Shaping a nanobody against a PEP-utilising enzyme mobile domain

A threonine sits on an exposed strand of the target, a PEP-utilising enzyme mobile domain-containing protein from the Terrabacteria group. Its side chain offers both a hydroxyl for hydrogen bonding and a methyl for packing. The binder facing it is a 124-residue nanobody.

Target sequence: MGCALSADIKGFAGAAGVVTGRVRVIFSADNAEELQPGEILCAPATNIGWTVIFPRAAAIITDIGAPLSHAAIVAREFGIPAVVGCGNATTVLKTGDLVAVDGAKGTVTLIEEKTSP

Starting nanobody: QVKLEESGGGLVQAGGSLRLSCAASERSATKYNTAWFRQAPGAEREFVAVILGLGDLTYYADSVKGRFTISRDNAKVTVYLQMNNLKREDTAVYFCAVLRLFGNLQRENSYDYWGQGTQVTVSS

Backbone model:
Amino acid sequence: MGCALSADIKGFAGAAGVVTGRVRVIFSADNAEELQPGEILCAPATNIGWTVIFPRAAAIITDIGAPLSHAAIVAREFGIPAVVGCGNATTVLKTGDLVAVDGAKGTVTLIEEKTSP
Amino acid sequence: QVKLEESGGGLVQAGGSLRLSCAASERSATKYNTAWFRQAPGAEREFVAVILGLGDLTYYADSVKGRFTISRDNAKVTVYLQMNNLKREDTAVYFCAVLRLFGNLQRENSYDYWGQGTQVTVSS
């Protein structure tokens, strides 16, 4: 009976905005080229080595980071939403997951793709 | 081509309520993200609310949160904006828009199709 909660991932607000898209989980800057344009990047952390792929990302999600972290500051400069410091995003989310990222609230919501009849 | 038809605008006293409707010409639009934007005279078009085609998630601009409610009737292929406790600053032309693809839900340039708009005027 009771509805299972959709997994809500909470972090810090990094960069405001609300976006929907498919997640790509990338653990290393060496694999950053795997991010397809319009996908949502989910990574343990980002640094200067990742900055080149930020323009492809519809949003940024990190496990580690703070509101003034590199990821949050750069995401604001590119105008893309970011939720940082989630702690568990890379273990909860899988590449291909459909999510809504609310950068102002610091939340990531997994969207179940079944449509109610 | 998806055509959107807004209705329900009009003149209302401050504190009053209106319900706007956005009817889509094609049933496929039930899977789209549907948003309302508004534009006051001399201002840029601003985001008001969106309802996702999948998952029934909703998001609101801070200025309307708690007063406006967006909802959907898939049988009628229609999205509604219930506007309560209207204020003079809510006076604007309200536009319905749909986004077929994923993207930034609050940015007007993300949206593929737009209605013609319906005027809402809130008197003191």
């Amino acid at each position: 009976m009771g509805c299972a909660l959709s997994a809500d991932i909470k972090g810090f607000a990094g960069a405001a905005g609300v976006v929907t898209g498919r997640v790509r989980v990338i653990f290393s800057a060496d694999n950053a080229e795997e991010l397809q344009p319009g996908e949502i990047l989910c990574a343990p952390a980002t640094n200067i080595g990742w900055t080149v792929i930020f323009p492809r990302a519809a949003a940024i999600i990190t496990d580690i980071g703070a509101p003034l972290s590199h990821a949050a500051i750069v995401a604001r400069e590119f105008g893309i939403p970011a939720v940082v410091g989630c702690g568990n995003a890379t273990t909860v989310l899988k590449t291909g997951d459909l999510v809504a990222v609310d950068g102002a609230k610091g939340t990531v919501t997994l969207i179940e793709e079944k449509t109610s009849p | 081509q998806v055509k959107l038809e807004e209705s329900g605008g009009g003149l209302v006293q401050a504190g009053g309520s209106l319900r706007l409707s956005c009817a889509a010409s094609e049933r496929s639009a039930t899977k789209y993200n549907t948003a309302w934007f508004r534009q006051a005279p001399g201002a840029e078009r601003e985001f008001v609310a969106v309802i996702l085609g999948l998952g029934d998630l909703t998001y609101y601009a801070d200025s309307v949160k708690g007063r406006f409610t967006i909802s959907r009737d898939n049988a009628k292929v229609t999205v509604y904006l219930q506007m309560n406790n209207l204020k003079r600053e809510d006076t604007a032309v309200y536009f319905c828009a749909v986004l077929r693809l994923f993207g930034n839900l609050q940015r007007e340039n993300s949206y593929d199709y737009w209605g013609q708009g319906t005027q809402v005027t809130v008197s003191s």

Numbering runs sequentially along each chain, without an antibody scheme. That threonine is the target's Thr20. At the start, the binder's CDR3 loop lies along the strand bearing Val18 and Thr20, while CDR2 also reaches the target's Asp102, Thr109 and Ile111.

All structures here are modelled, and the effect of each substitution is inferred from a computed assessment of the interface, with nothing measured. Every trial alters the binder and is compared with the template, the best design so far.

What happens with Leu52→Gly + Gly55→Glu + Tyr59→Gln + Phe102→His, spanning CDR2 and CDR3?

Prediction: The variant scores far below the template, and the model cannot place it reliably. Three substitutions remove packing side chains: Leu52 rests on the target's Thr20, Tyr59 on its Val18 and Asp102, and Phe102 on its Thr20, Gly21 and Leu98. The fourth puts a charge near the target's Ile111. Losing so much nonpolar surface may be the cause, but no single substitution can be blamed.

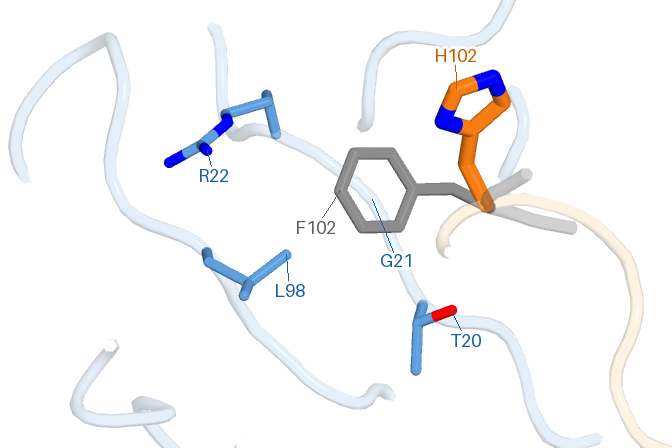
Phe102→His overlaid on the template's pose near Thr20, Gly21, Arg22 and Leu98, with the old side chain gray, the new one orange and target residues blue. These views use one predicted model apiece and draw its polar contacts as dashes; a bond that most other predictions lack is treated as absent in the text.

How does Tyr59→Trp fare in CDR2?

Prediction: It is predicted to boost binding. Tyrosine lies against the target's Val18 and Asp102. Tryptophan keeps Val18, reaches Ala100 and hydrogen bonds to Asp102, while the binder's Phe102 picks up the target's Arg22. The indole plausibly suits this spot by pairing a broad nonpolar face with an NH donor for the carboxylate. Trp59 joins the template.

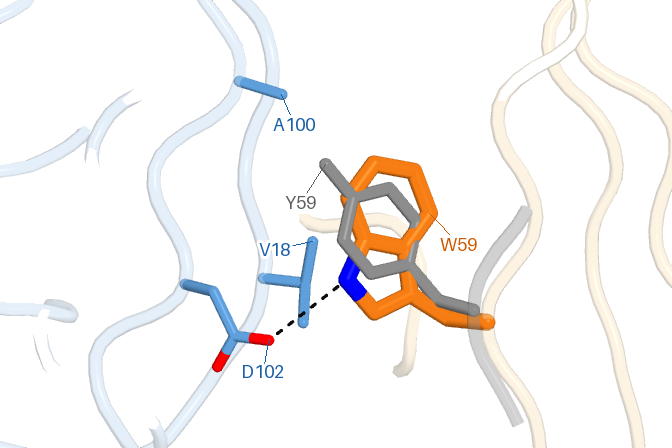
Tyr59→Trp beside the target's Val18, Ala100 and Asp102.

What does Phe102→Val do in CDR3?

Prediction: The modelled interaction gets stronger. Valine gives up the ring's contacts with the target's Arg22 and Leu98 but keeps Thr20 and Gly21. The backbones of the binder's Leu101 and Gly103 gain hydrogen bonds to Thr20, and its Leu54 now meets the target's Glu113. A smaller side chain may let the loop settle closer to the strand. Val102 is carried forward.

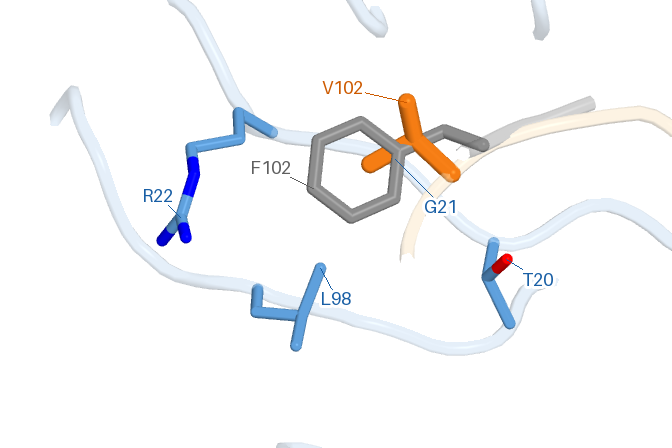
Phe102→Val with the target's Thr20, Gly21, Arg22 and Leu98.

And Asn104→Ile, further along CDR3?

Prediction: This is predicted to be very harmful. Both side chains touch the target's Val19, and the only loss is the contact between the binder's Val102 and the target's Thr20. That hardly explains so large a drop. Perhaps asparagine supports a loop shape that isoleucine, branched next to the backbone, adopts poorly.

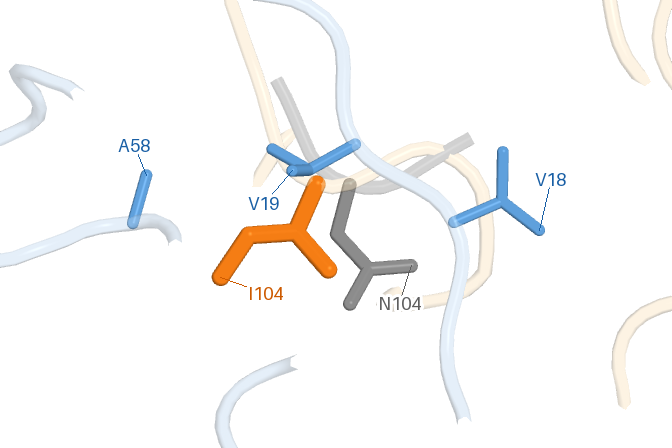
Asn104→Ile near the target's Val18, Val19 and Ala58.

What follows from Leu52→Asn in CDR2?

Prediction: It is predicted to destabilize the complex severely, leaving no dependable pose. In the template, Leu52 bridges the target's Thr20 and Ile111. Asparagine is similar in size but polar, so this patch probably favors a hydrocarbon side chain over an amide that must shed water.

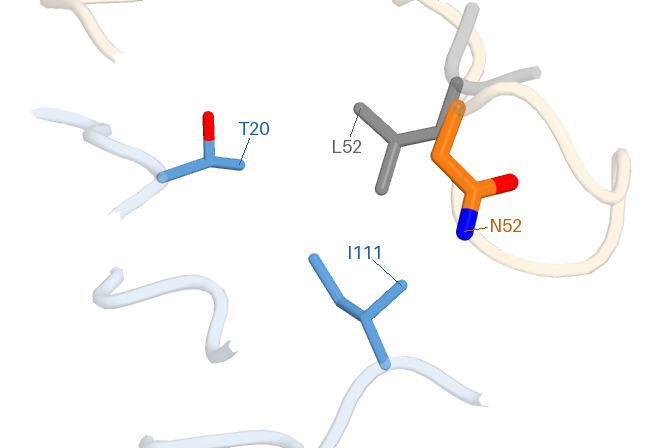
Leu52→Asn beside the target's Thr20 and Ile111.

Where does Leu57→Val, also in CDR2, leave the design?

Prediction: It scores far below the template. Leucine leans on the target's Thr109, whereas valine touches its Leu5 instead. Both are nonpolar, so the difference likely lies in valine's shorter reach and earlier branching.

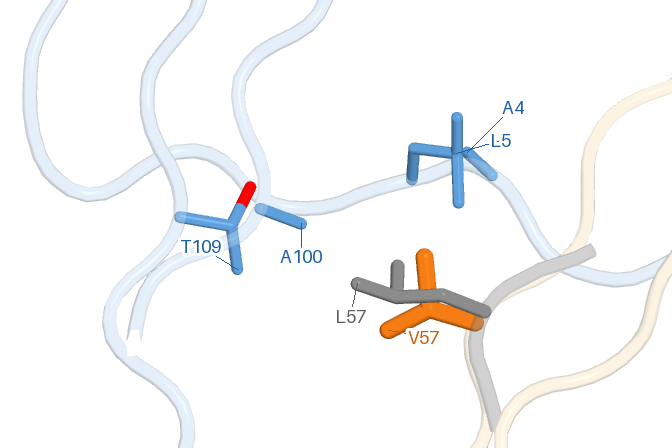
Leu57→Val among the target's Ala4, Leu5, Ala100 and Thr109.

What about Thr58→Pro + Leu101→Tyr + Gly103→Asn + Leu105→Met, in CDR2 and CDR3?

Prediction: The modelled interaction gets much weaker, with no reliable docking. Thr58 has no lasting target contact, but the other three hold the strand: Leu101 and Gly103 hydrogen bond through their backbones to the target's Thr20, and Leu105 to its Val18. New side chains could disturb that pairing, or proline could distort CDR2. The trial cannot separate these possibilities.

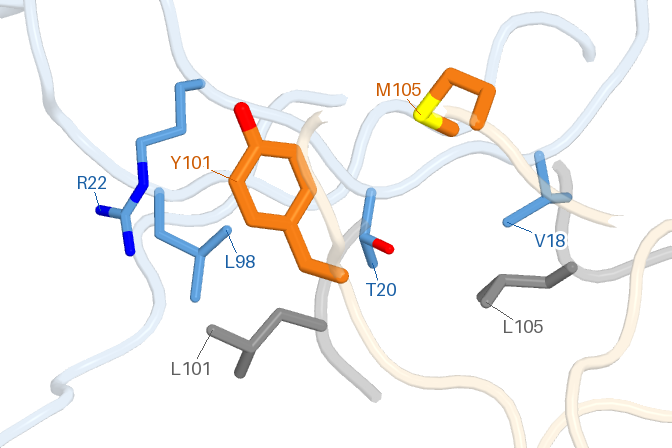
Leu105→Met and Leu101→Tyr overlaid on the template's pose, with the target's Val18, Thr20, Arg22 and Leu98.

How do the same two loops respond to Leu52→Ser + Leu101→Ala + Val102→Ile + Gly103→Phe?

Prediction: The set is predicted to diminish binding sharply, and the placement becomes uncertain. All four template residues engage the target's Thr20. Serine removes nonpolar bulk at 52, while phenylalanine adds a ring where glycine's backbone approaches the target closely. Either could matter, as could the other two substitutions.

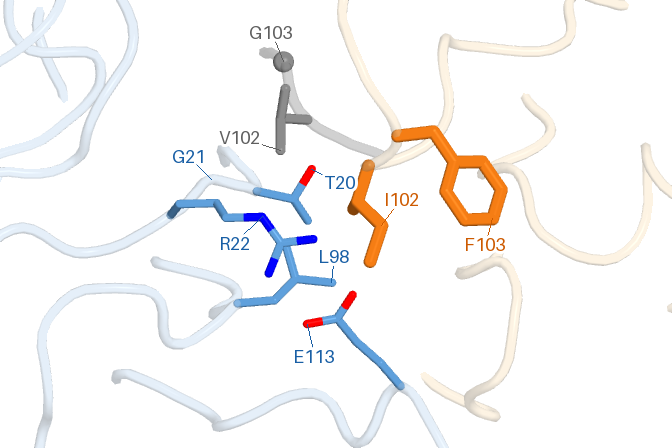
Val102→Ile and Gly103→Phe overlaid on the template's pose, with the target's Thr20, Gly21, Arg22, Leu98 and Glu113.

What is the effect of Leu57→Glu?

Prediction: It is predicted to destabilize the complex greatly. Where leucine sits against the target's Thr109, glutamate only grazes it. A carboxylate probably prefers water to this largely nonpolar surface. As with valine, the packing on Thr109 suffers.

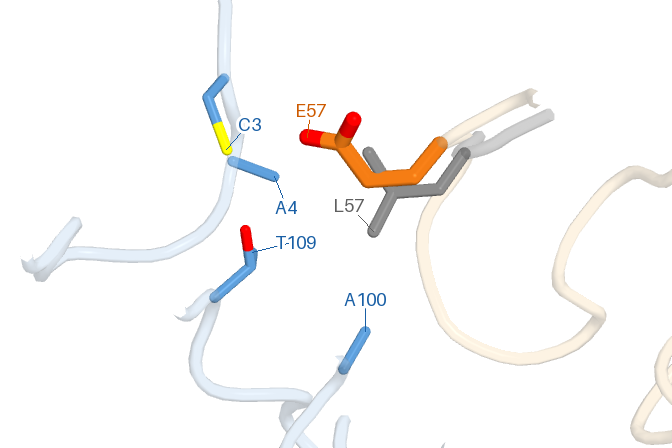
Leu57→Glu near the target's Cys3, Ala4, Ala100 and Thr109.

And Leu57→Ile?

Prediction: It scores below the template, though by less than valine or glutamate. Isoleucine also trades the target's Thr109 for Leu5, and the binder's framework Lys65 comes near the target's Lys105, a pairing of like charges. Since isoleucine and leucine are isomers, shape seems to matter here as well as hydrophobicity.

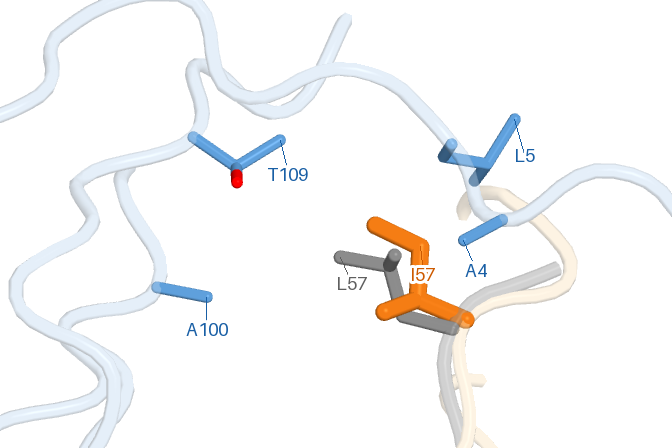
Leu57→Ile among the target's Ala4, Leu5, Ala100 and Thr109.

What comes of Trp59→Met?

Prediction: The modelled interaction gets far weaker, and no trustworthy pose emerges. Methionine lacks the flat ring that covers the target's Val18 and Ala100, and has no donor for its Asp102. Tyrosine and tryptophan both support a pose, which suggests that this position favors an aromatic ring with a polar group.

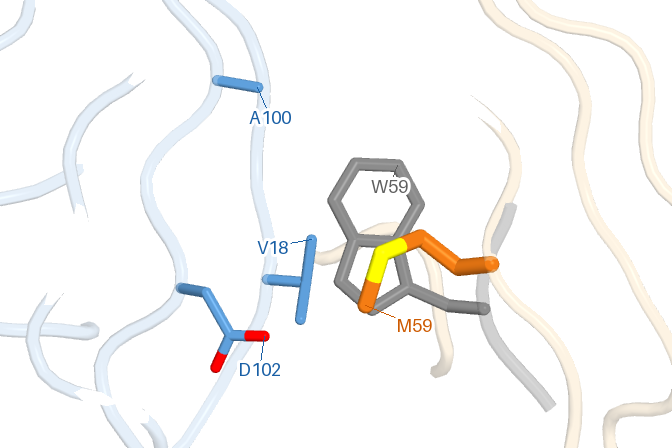
Trp59→Met with the target's Val18, Ala100 and Asp102.

How does Thr34→Trp + Trp59→Tyr + Val102→Phe + Ser110→Glu compare, touching all three CDRs?

Prediction: The combination is predicted to be very harmful. Binder positions 34 and 110 make no lasting target contact before or after. Tyr59 lacks the Ala100 contact and the hydrogen bond to the target's Asp102, while Phe102 regains its Leu98. The binder's Leu52 and Leu54 lose Ile111 and Glu113 respectively, and the two lysines approach again. Undoing two earlier gains probably contributes, though the other substitutions may too.

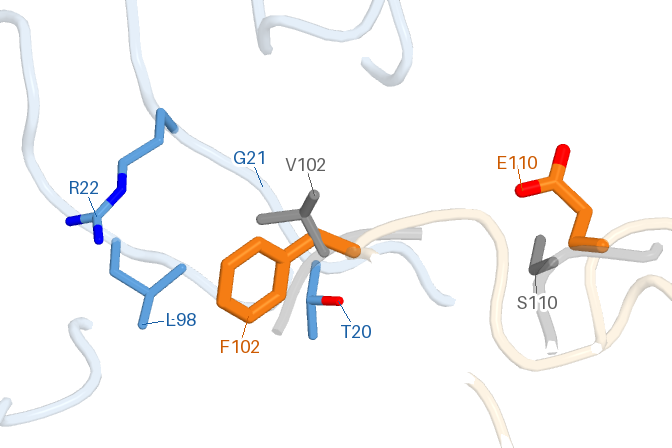
Val102→Phe and Ser110→Glu, with the target's Thr20, Gly21, Arg22 and Leu98.

What does Gln106→Asn bring to CDR3?

Prediction: It is predicted to diminish binding. Glutamine lies against the target's Val18, which asparagine, one methylene shorter, just brushes. The binder's Arg107 also loses its hydrogen bond to the backbone of the target's Gly79. With the amide retained, reach is the likely difference.

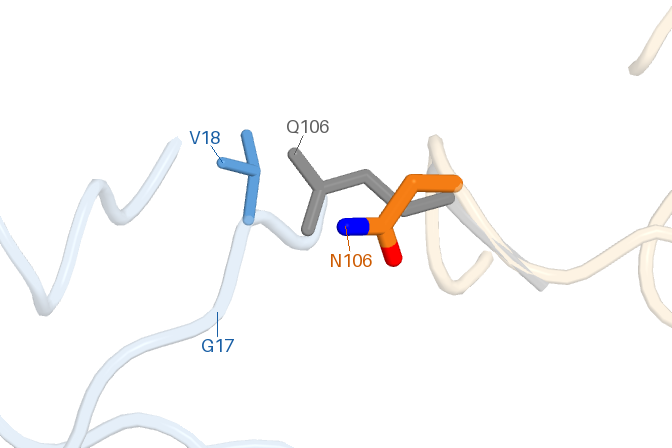
Gln106→Asn beside the target's Gly17 and Val18.

What of Leu52→Val + Asn104→Ile + Leu105→Arg + Arg107→Pro, in CDR2 and CDR3?

Prediction: The variant scores far below the template and cannot be positioned with confidence. Valine shortens the bridge between the target's Thr20 and Ile111, arginine brings charge to its Val18, and proline replaces the residue bonded to its Gly79. Ile104 already scores poorly alone, so the result says little about the other three.

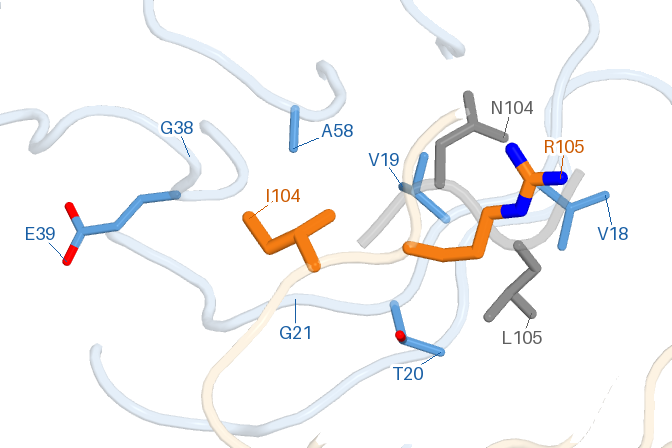
Leu105→Arg and Asn104→Ile overlaid on the template's pose, near the target's Val18, Val19, Thr20 and Glu39.

What happens with Ser28→Thr + Thr30→Ile + Asp56→Gly + Arg100→Asn, spread over the three CDRs?

Prediction: Together they are predicted to be helpful. None holds a lasting target contact before or after, and the binder's Val102 even loses its packing on the target's Thr20, so contacts do not explain the gain. Loop shape or the removal of two charges might, but no one substitution can take the credit. All four enter the template.

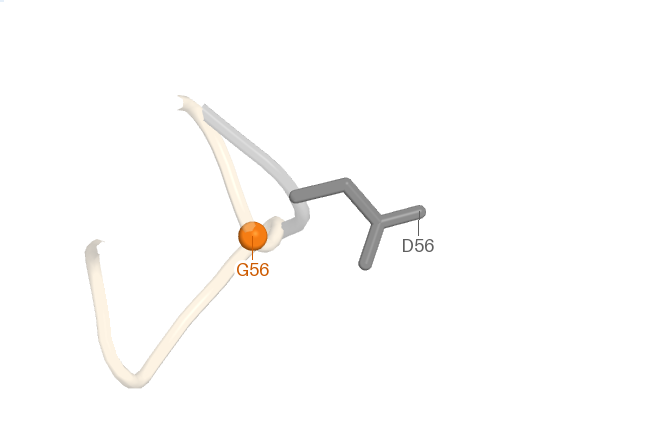
Asp56→Gly, with no target residue near enough to be drawn.

How does Leu52→Val + Val102→Gly + Gly103→Ser + Leu105→Ser turn out, in CDR2 and CDR3?

Prediction: It is predicted to destabilize the complex heavily, and the pose is unresolved. Three side chains shrink: those covering the target's Thr20 and Ile111, its Gly21, and its Val18. Serine also adds bulk where Gly103 pairs with the strand. Lost packing is a reasonable guess, though the effects cannot be separated.

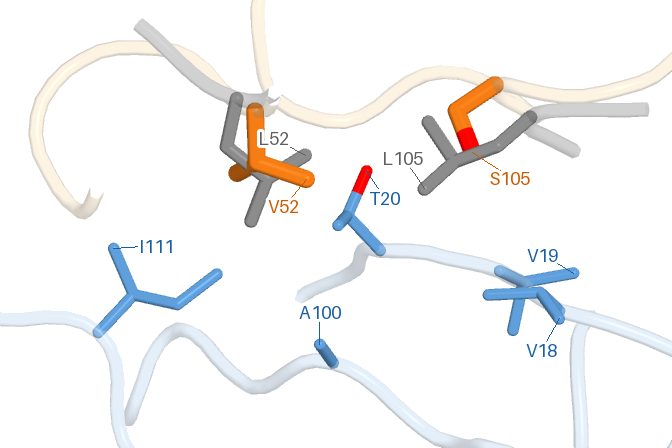
Leu105→Ser and Leu52→Val overlaid on the template's pose, with the target's Val18, Thr20, Ala100 and Ile111.

What does Leu105→Gln do by itself?

Prediction: The modelled interaction gets much weaker. Glutamine keeps the backbone hydrogen bond to the target's Val18, still touches Val18 and Thr20, and even adds a hydrogen bond to Thr20. The binder's Leu52, however, loses the target's Ile111. The new bond may not repay the cost of burying an amide in leucine's place.

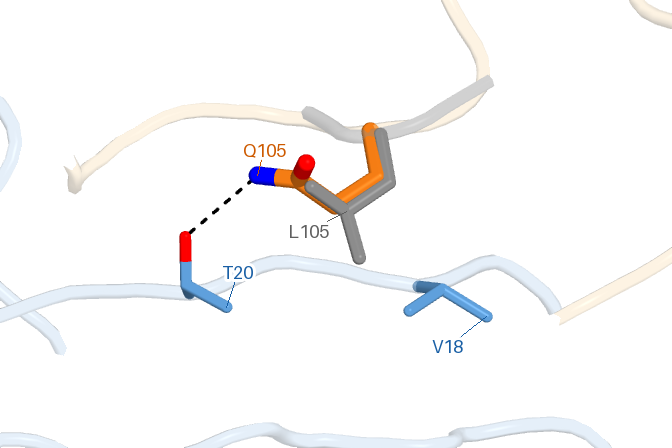
Leu105→Gln against the target's Val18 and Thr20.

And Leu105→Tyr?

Prediction: It is predicted to diminish binding drastically, with no credible pose. Tyrosine is probably too long and rigid for the space leucine fills over the target's Val18 and Thr20. Taken with glutamine, this suggests a need for both moderate size and nonpolar character.

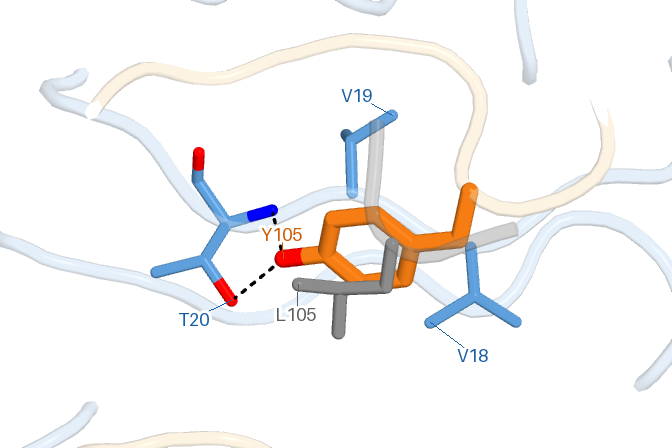
Leu105→Tyr with the target's Val18, Val19 and Thr20.

The best design overall carries Ser28→Thr + Thr30→Ile + Asp56→Gly + Tyr59→Trp + Arg100→Asn + Phe102→Val. It scores far above the starting nanobody, and its interface is predicted with confidence.

Final nanobody: QVKLEESGGGLVQAGGSLRLSCAASERTAIKYNTAWFRQAPGAEREFVAVILGLGGLTWYADSVKGRFTISRDNAKVTVYLQMNNLKREDTAVYFCAVLNLVGNLQRENSYDYWGQGTQVTVSS

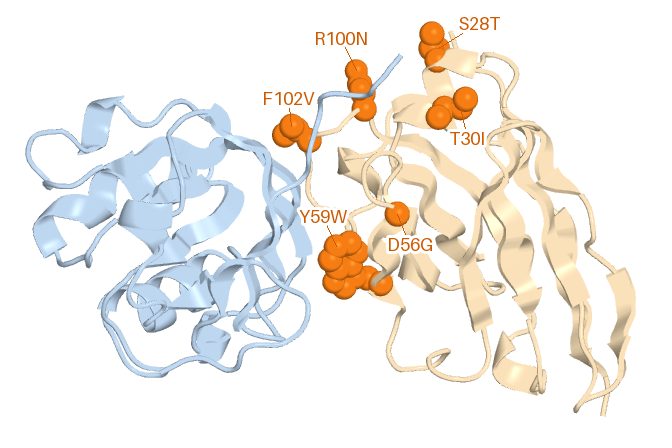
The whole final complex, with the target pale blue, the binder pale orange and side chains that differ from the start as orange spheres.

What, then, does this target want? The predictions favor a CDR3 that pairs with the strand from Val18 to Gly21, using backbone hydrogen bonds from binder positions 101, 103 and 105. Along that loop they favor compact valine over phenylalanine at 102, asparagine at 104, leucine at 105 and glutamine's reach at 106. Glycine at 103 looks worth keeping, though it is never varied alone.

In CDR2 they favor leucine at 52 across the target's Thr20 and Ile111, leucine at 57 on its Thr109, and tryptophan at 59, covering its Val18 and Ala100 while bonding to its Asp102. The binder's Leu54 adds packing on Ile111 and Glu113. The predictions argue against polar side chains at 52, 57 and 105, branching next to the backbone at 57 and 104, a large ring at 105, and giving up the ring at 59.